User: A threonine on an exposed strand sits amid this site, met by the nanobody's framework and loops alike. The target is the molybdopterin synthase sulfur carrier subunit from Prosthecochloris.

Target sequence: MDINVKCFASARELLQRSELVLTLANGATIDDVERAIRALSPELGKMPFMLAHNKAYPEAGTPVREGDELAIIPPVSGG

Starting nanobody: EVQLVESGGGVVQPGGSLRLSCVASRITYRLLQVAWYRQTPGNQRDWLATIAYTGDKNYADSVKGRFTVSRDNAKNTVYLQMNSLRPEDTALYYCRDAVESYWGQGTLVTVSS

In silico complex, binder last:
Amino acid sequence: MDINVKCFASARELLQRSELVLTLANGATIDDVERAIRALSPELGKMPFMLAHNKAYPEAGTPVREGDELAIIPPVSGG
Amino acid sequence: EVQLVESGGGVVQPGGSLRLSCVASRITYRLLQVAWYRQTPGNQRDWLATIAYTGDKNYADSVKGRFTVSRDNAKNTVYLQMNSLRPEDTALYYCRDAVESYWGQGTLVTVSS
Repeated sequence: MDINVKCFASARELLQRSELVLTLANGATIDDVERAIRALSPELGKMPFMLAHNKAYPEAGTPVREGDELAIIPPVSGG
Repeated sequence: EVQLVESGGGVVQPGGSLRLSCVASRITYRLLQVAWYRQTPGNQRDWLATIAYTGDKNYADSVKGRFTVSRDNAKNTVYLQMNSLRPEDTALYYCRDAVESYWGQGTLVTVSS
């Protein structure tokens, strides 16, 4: 299952890109997506951020489907 | 432009082992997440395993315990160690850079007695 993730602010800086595609097991939840994002870099692993799911903030355990849009939203935006 | 190149496929007997390699064409291209897939004729590509830059790994249930994914960041290379191979593991094996959605050309694995 492939999930599109948009990267904003410090996440965009860390990853050197504005979006990426993650591959997850079928049946993955928003929690699994967060774990996968934090595994992309040691700095992301320690950084606070929120995940938007289809332009909303999901509850823990929310399932994610292929084609969903996710965004990494850090607490500080630096220009 | 970045390309992924799979290698290590071949013919092996049931119960045998193979190690596949996946390398990016540019050493400065950081592989953030690499996924392994396989495909048989007439079927979709099946996901097998994923490894992240920090080493976090996930496996499909069908290969858990038999396949191991690993990476060498100094060589910008990801490996798939396949043990206890079965005839149903016969397929074209692909690696994919999930970040840029690049696919390799595939390497053929045939498990036959």

How do they meet?

Model: That threonine, target T23, touches binder residues including Q33, Y37 and W47. CDR2 rests against a helix at target A39, while CDR3 reaches target D2, R17 and V21. Numbering runs sequentially along each chain, with no antibody scheme. None of these binders has been made or tested; all structures and binding effects are predictions.

User: In CDR2, D56 forms a salt bridge with target R35 and touches A39, while N58 has no steady partner. If the binder acquires D56→L and N58→L, which way does binding move?

Model: Upward, the predictions say, and this variant becomes the current lead. L56 lies against target R35 and A39, and L58 reaches target L24. Binder T50 gains a hydrogen bond to the target T23 backbone, while binder R96 loses its bond to that residue. Added nonpolar contact probably outweighs the lost salt bridge, though neither mutation can be credited alone.

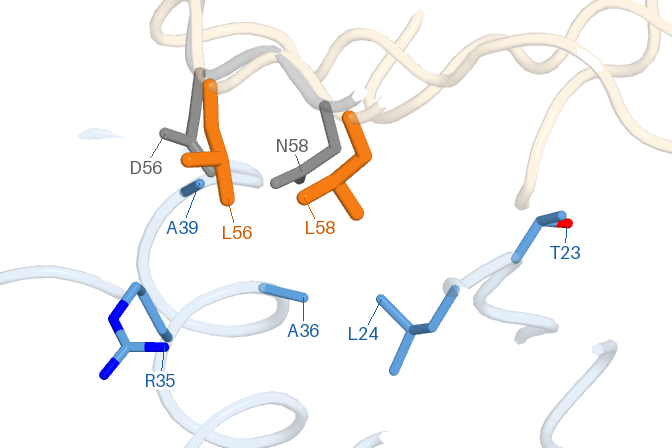
D56→L and N58→L near target L24, R35 and A39, with old side chains gray, new ones orange and target residues blue. The close-ups each come from a single predicted structure, whose polar contacts are dashed; the description keeps to bonds found in a majority of the models.

User: A52 in CDR2 sits against target A39. Does A52→L make the binder stickier?

Model: No, it is predicted to be far less sticky. No reliable bound arrangement emerges, perhaps because leucine is too bulky for the space beside the helix.

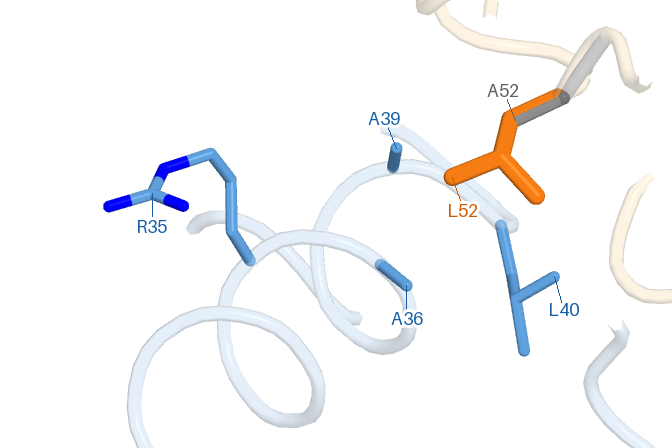
A52→L laid onto the earlier pose, beside target A36, A39 and L40.

User: Binder A52 touches target A39, and A98 in CDR3 shares a backbone hydrogen bond with target V21. Briefly: A52→Y plus A98→W, and binding?

Model: The pair impairs predicted binding. Y52 bonds to the target T23 backbone and contacts A36, A39 and L40; W98 meets target R17 and L20. However, binder R96 loses its salt bridge to target D2, and binder T54 leaves target P42. The large rings may gain their contacts by displacing others.

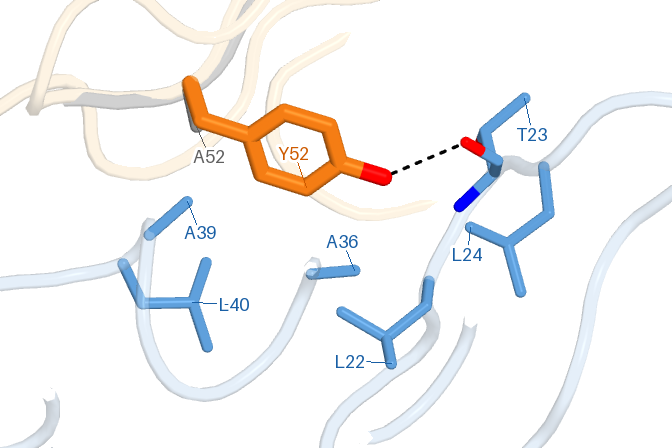
A52→Y among target T23, A36, A39 and L40.

User: T54 in CDR2 hydrogen-bonds to the target A39 backbone and touches S41 and P42; E100 in CDR3 has no stable contact. Is binding diminished with T54→G and E100→L?

Model: Yes, greatly diminished in the prediction, with no dependable placement. Glycine removes a side chain that grips the helix and loosens the loop, a plausible cause, but E100→L may contribute.

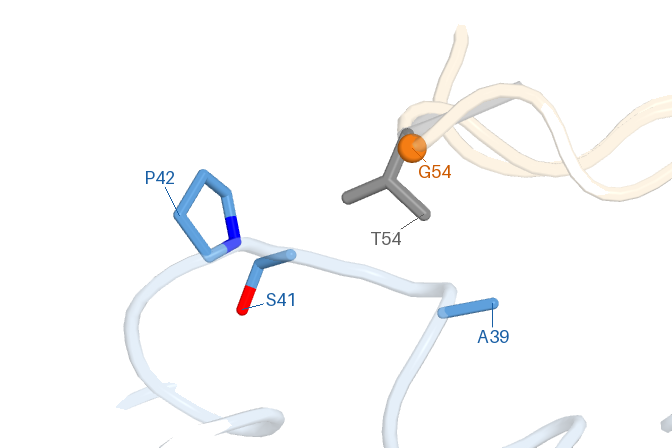
T54→G superimposed on the earlier pose, with target A39, S41 and P42.

User: Binder L56 leans on target R35 and A39. Is the effect of L56→A on affinity positive, negative or null?

Model: Strongly negative, as computed. The binder finds no settled position, which suggests that alanine is too short to cover this stretch of helix.

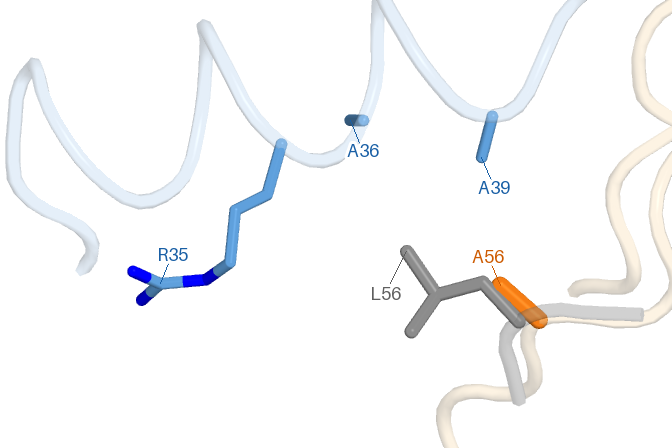
L56→A beside target R35, A36 and A39.

User: L32 in CDR1 only grazes target L15 and L40. Supposing the current lead takes L32→S, where does binding go?

Model: Downward, by prediction, and the docking becomes uncertain. Such light contacts hardly explain that; leucine may also support the loop's shape.

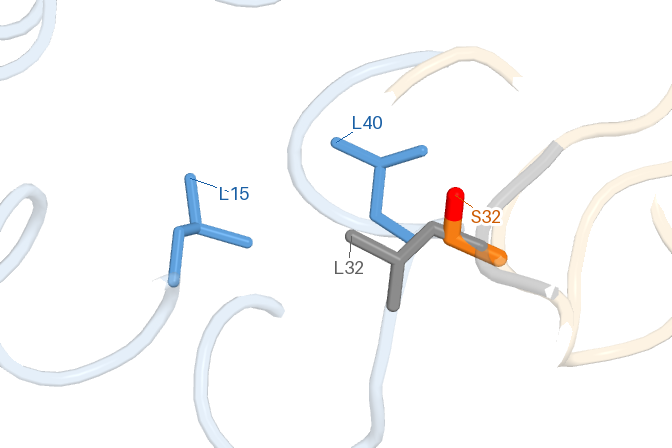
L32→S near target L15 and L40.

User: R30 in CDR1 brushes target S41, P42 and E43. Is the R30→Q variant stickier?

Model: No, it is modelled as less sticky. Q30 holds no lasting contact with the target. Arginine's positive charge may help near the acidic target E43, even without close contact.

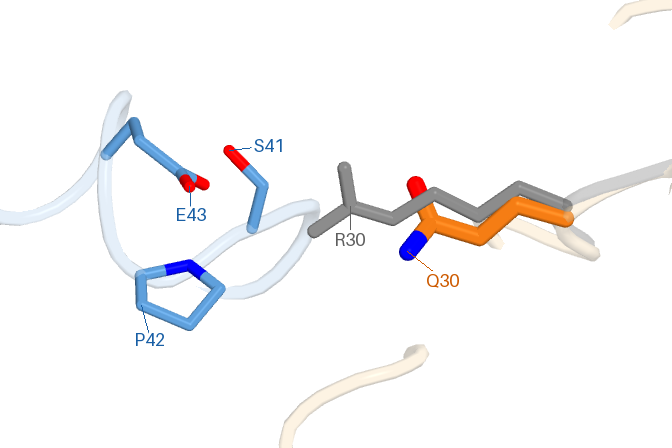
R30→Q near target S41, P42 and E43.

User: R96 in CDR3 makes a salt bridge with target D2. In short, what does R96→T do to binding?

Model: It is expected to impair it severely. No convincing complex forms, presumably because a short, neutral threonine cannot replace arginine's pairing with the aspartate.

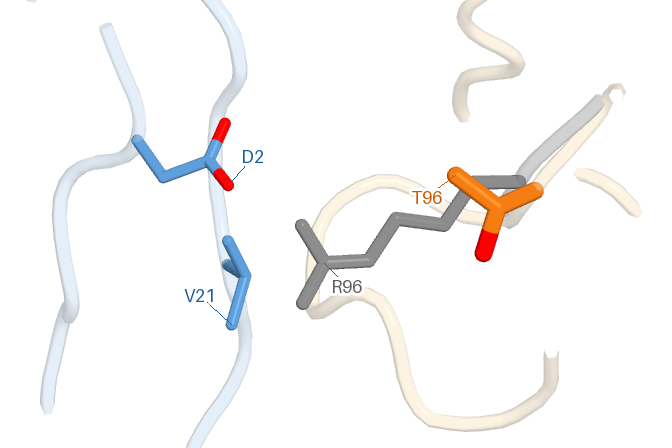
R96→T laid onto the earlier pose, with target D2 and V21.

User: Q33 in CDR1 contacts target L22 and hydrogen-bonds to the T23 backbone. Does Q33→L diminish binding?

Model: Yes, predicted binding falls sharply, and the binder's placement is unresolved. Leucine cannot make that hydrogen bond, and its branched shape may fit too poorly to compensate.

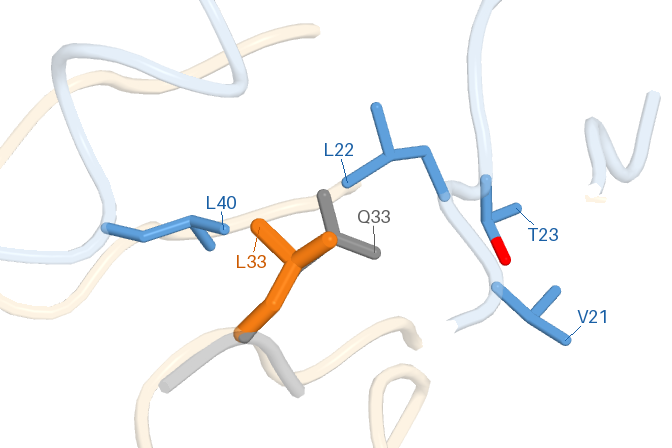
Q33→L beside target L22, T23 and L40.

User: Back at binder R96, the partner of target D2: is R96→H positive, negative or null for affinity?

Model: Very negative, according to the prediction, again without a trustworthy pose. Histidine is shorter and mostly uncharged. Together with the threonine variant, this suggests the position needs arginine's reach, its charge or both.

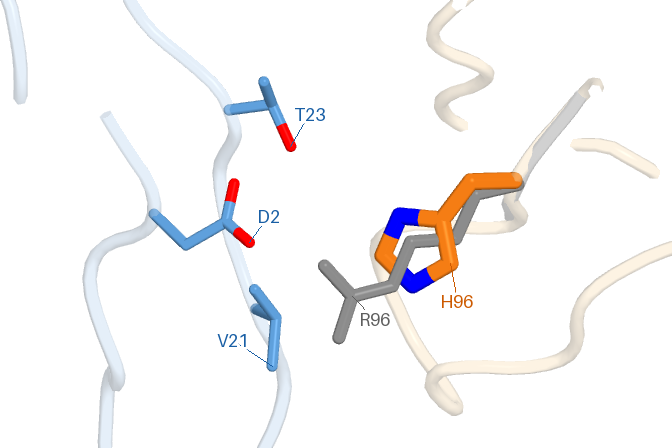
R96→H superimposed on the earlier pose, with target D2, V21 and T23.

User: Binder L32 skims target L15 and L40, and binder L56 covers target R35 and A39. With L32→M and L56→G, which way would binding move?

Model: Steeply downward, as modelled, with no clear docking. Removing the side chain at 56 probably hurts, as shortening it to alanine does, but methionine's share cannot be separated.

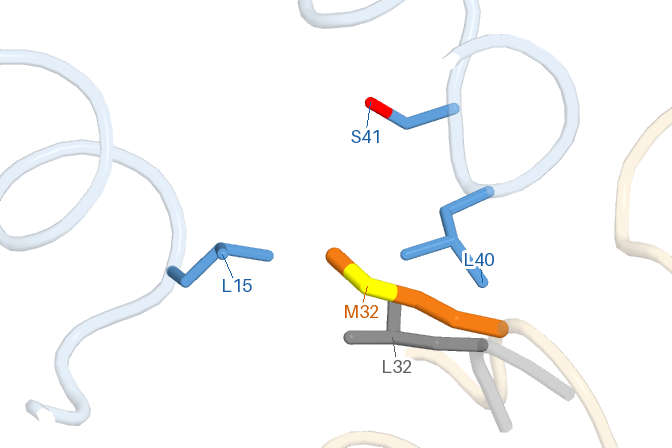
L32→M near target L15, L40 and S41.

User: Binder E100 still lacks a steady partner. Does E100→D make the binder stickier?

Model: Yes, it is predicted to be stickier, and this becomes the current lead. D100 forms a salt bridge with target R17, in a loop; the shorter side chain seems to position the same charge better. The gain comes despite lost hydrogen bonds from binder Y37 to target D2 and T23, and from binder A98 to target V21.

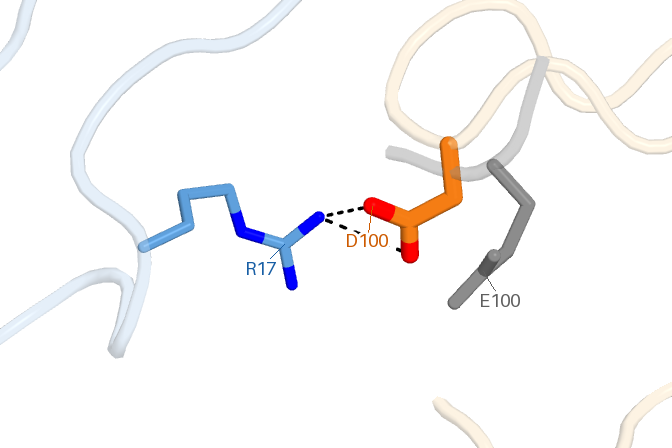
E100→D with target R17.

User: S101 in CDR3 makes only glancing contact with target V21. Briefly: S101→T and binding?

Model: It greatly impairs computed binding. T101 still just grazes target V21, but contacts shift elsewhere. Binder L32 moves from target L40 to R17, binder Y37 regains its hydrogen bonds, and binder D100 loses its salt bridge. The extra methyl group may reshape the loop at that bridge's expense.

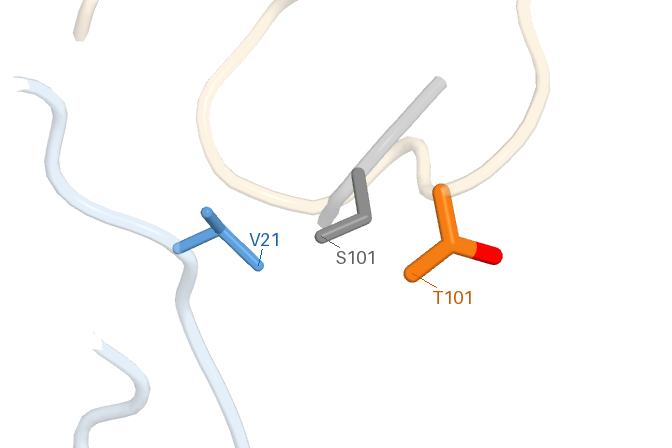
S101→T near target V21, with the old binder laid onto the new pose.

User: Binder T54 bonds to target A39 and touches S41 and P42, while V99 in CDR3 rests on target R17. Is binding diminished with T54→L and V99→Y?

Model: Yes, the predicted loss is large. L54 keeps the packing and backbone bond but lacks threonine's side-chain hydrogen bond. Y99 contacts target R17 and L20, bonding to R17 through its own backbone, while binder D100 loses its salt bridge. Either lost polar contact could be responsible.

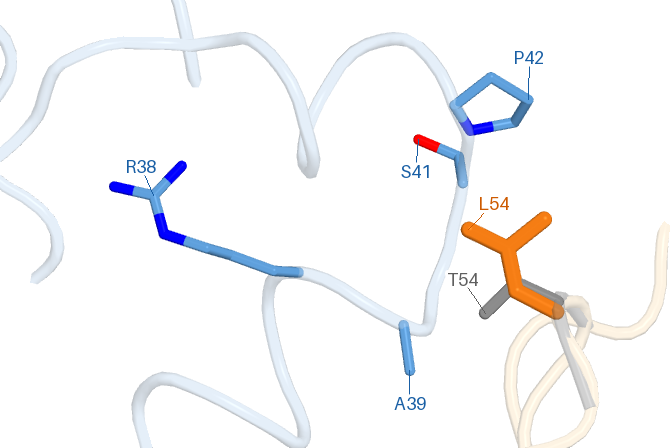
T54→L beside target A39, S41 and P42.

User: Binder Q33 touches target L22 and bonds to the T23 backbone; binder A98 now only brushes target V21 and T23. Is the effect of Q33→M with A98→T positive, negative or null?

Model: Positive for predicted affinity, and both mutations join the current lead. M33 nestles against target L22 and L40. T98 hydrogen-bonds to the target V21 backbone and touches T23, and binder Y53 gains a backbone bond with target A39. Flexible, unbranched methionine may fit this nonpolar patch where leucine does not, although its contribution is not isolated.

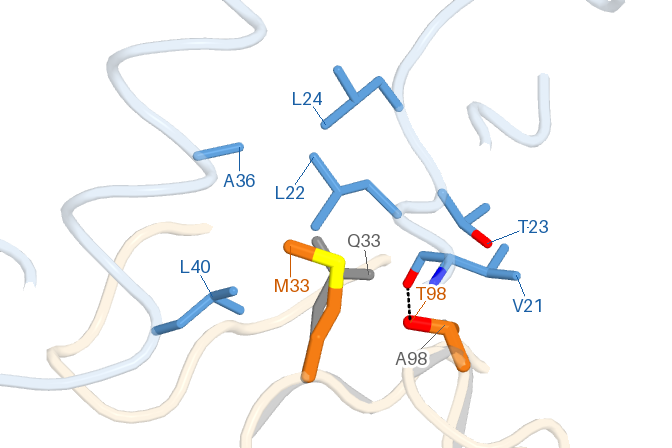
Q33→M and A98→T among target V21, L22, T23 and L40.

User: Binder M33 now meets target L22 and L40, and binder R96 pairs with target D2. If the current lead acquires M33→L and R96→H, where does binding head?

Model: Far downward, the predictions indicate, with no credible bound position. Each new residue is also unfavorable alone in an earlier lead, so poor shape and the lost charge pair probably both count.

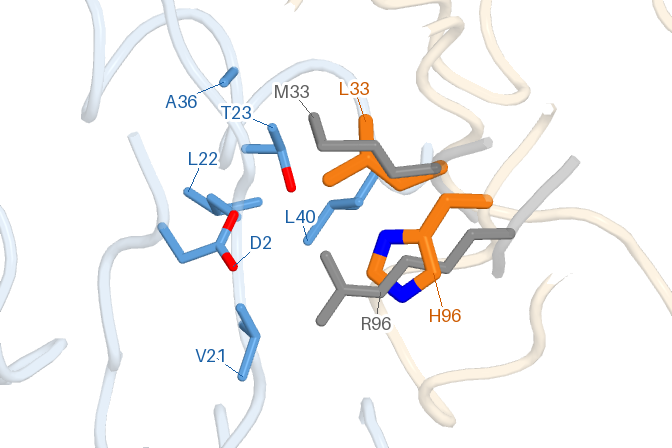
M33→L and R96→H near target D2, L22 and L40.

User: Binder L56 contacts target R35, A36 and A39, and binder D100 pairs with target R17. Do L56→H and D100→T make it stickier?

Model: No, much less sticky, as computed. H56 keeps target R35 and A39 but loses A36, and T100 scarcely reaches target R17. Binder V99 also loses a backbone bond with target V21. The missing salt bridge is a likely cause, perhaps alongside poorer helix coverage.

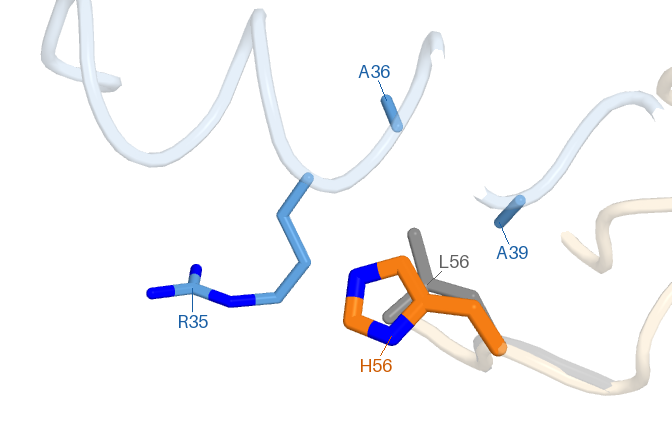
L56→H beside target R35, A36 and A39.

User: Binder T98 bonds to the target V21 backbone and lies against T23. In brief, T98→D and binding?

Model: It is predicted to impair it badly, leaving the complex ill-defined. Aspartate may be costly to bury against the strand, and it cannot donate a hydrogen bond as threonine can.

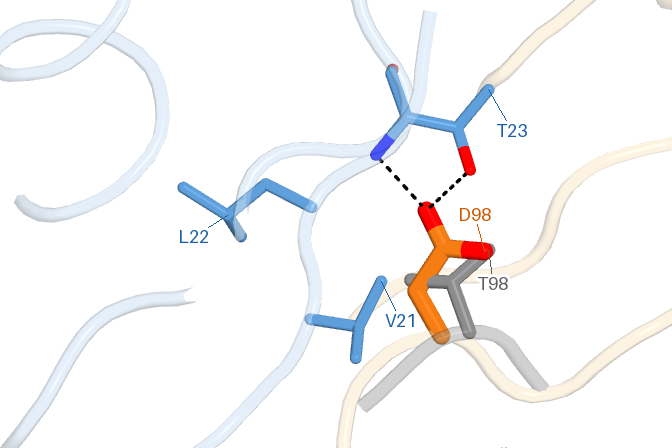
T98→D beside target V21, L22 and T23.

User: Binder L32 rests on target L40; binder V99 touches target R17 and L20 and shares a backbone bond with V21. Is binding diminished with L32→K and V99→W?

Model: Yes, heavily diminished in the model, with no reliable docking. A charge beside target L40 or a large ring beside the strand could each disrupt the fit.

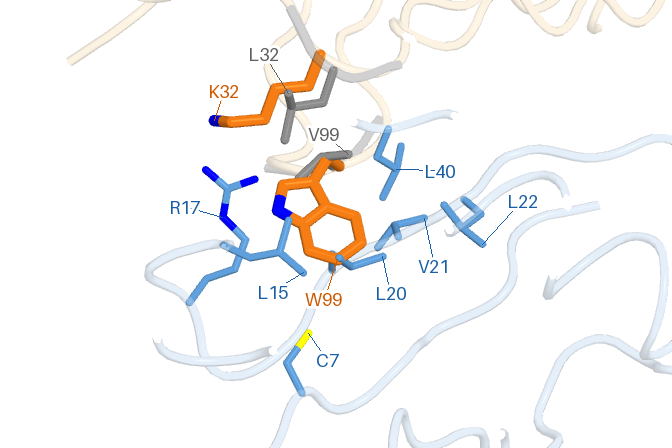
V99→W and L32→K laid onto the earlier pose, near target R17, L20, V21 and L40.

User: Which design comes out best, and what does this target want?

Model: The best carries Q33→M, D56→L, N58→L, A98→T and E100→D. Its predicted binding is far better than the starting design's, with moderate confidence in the interface.

Final sequence: EVQLVESGGGVVQPGGSLRLSCVASRITYRLLMVAWYRQTPGNQRDWLATIAYTGLKLYADSVKGRFTVSRDNAKNTVYLQMNSLRPEDTALYYCRDTVDSYWGQGTLVTVSS

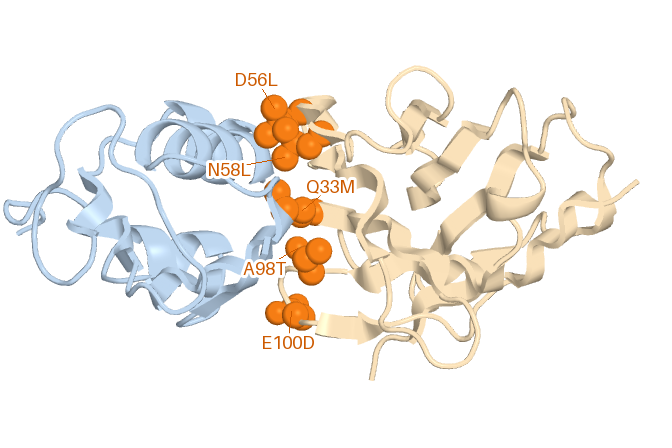
The final complex, with the target pale blue, the binder pale orange and side chains that differ from the start as orange spheres.

The predictions favor nonpolar side chains of fitting size across the strand and helix: binder L32 and M33 on target L40, with M33 also on L22; binder L56 along target R35, A36 and A39; and binder L58 on target L24. Binder A52 is best left small.

They also favor hydrogen bonds to the target backbone, with binder threonines 50, 54 and 98 engaging target T23, A39 and V21, respectively. Complementary charges complete the interface: binder R96 with target D2, binder D100 with target R17, and binder R30 with target E43.

On the binder, they argue against bulk at 52, tiny side chains at 56, leucine at 33, serine at 32, aspartate at 98, threonine at 101, and giving up those charge pairs. Aromatic rings at 98 or 99 also appear unfavorable, though they are seen only alongside other mutations. Here, variants that gain contacts while breaking the salt bridge to target D2 or R17 are predicted to bind worse.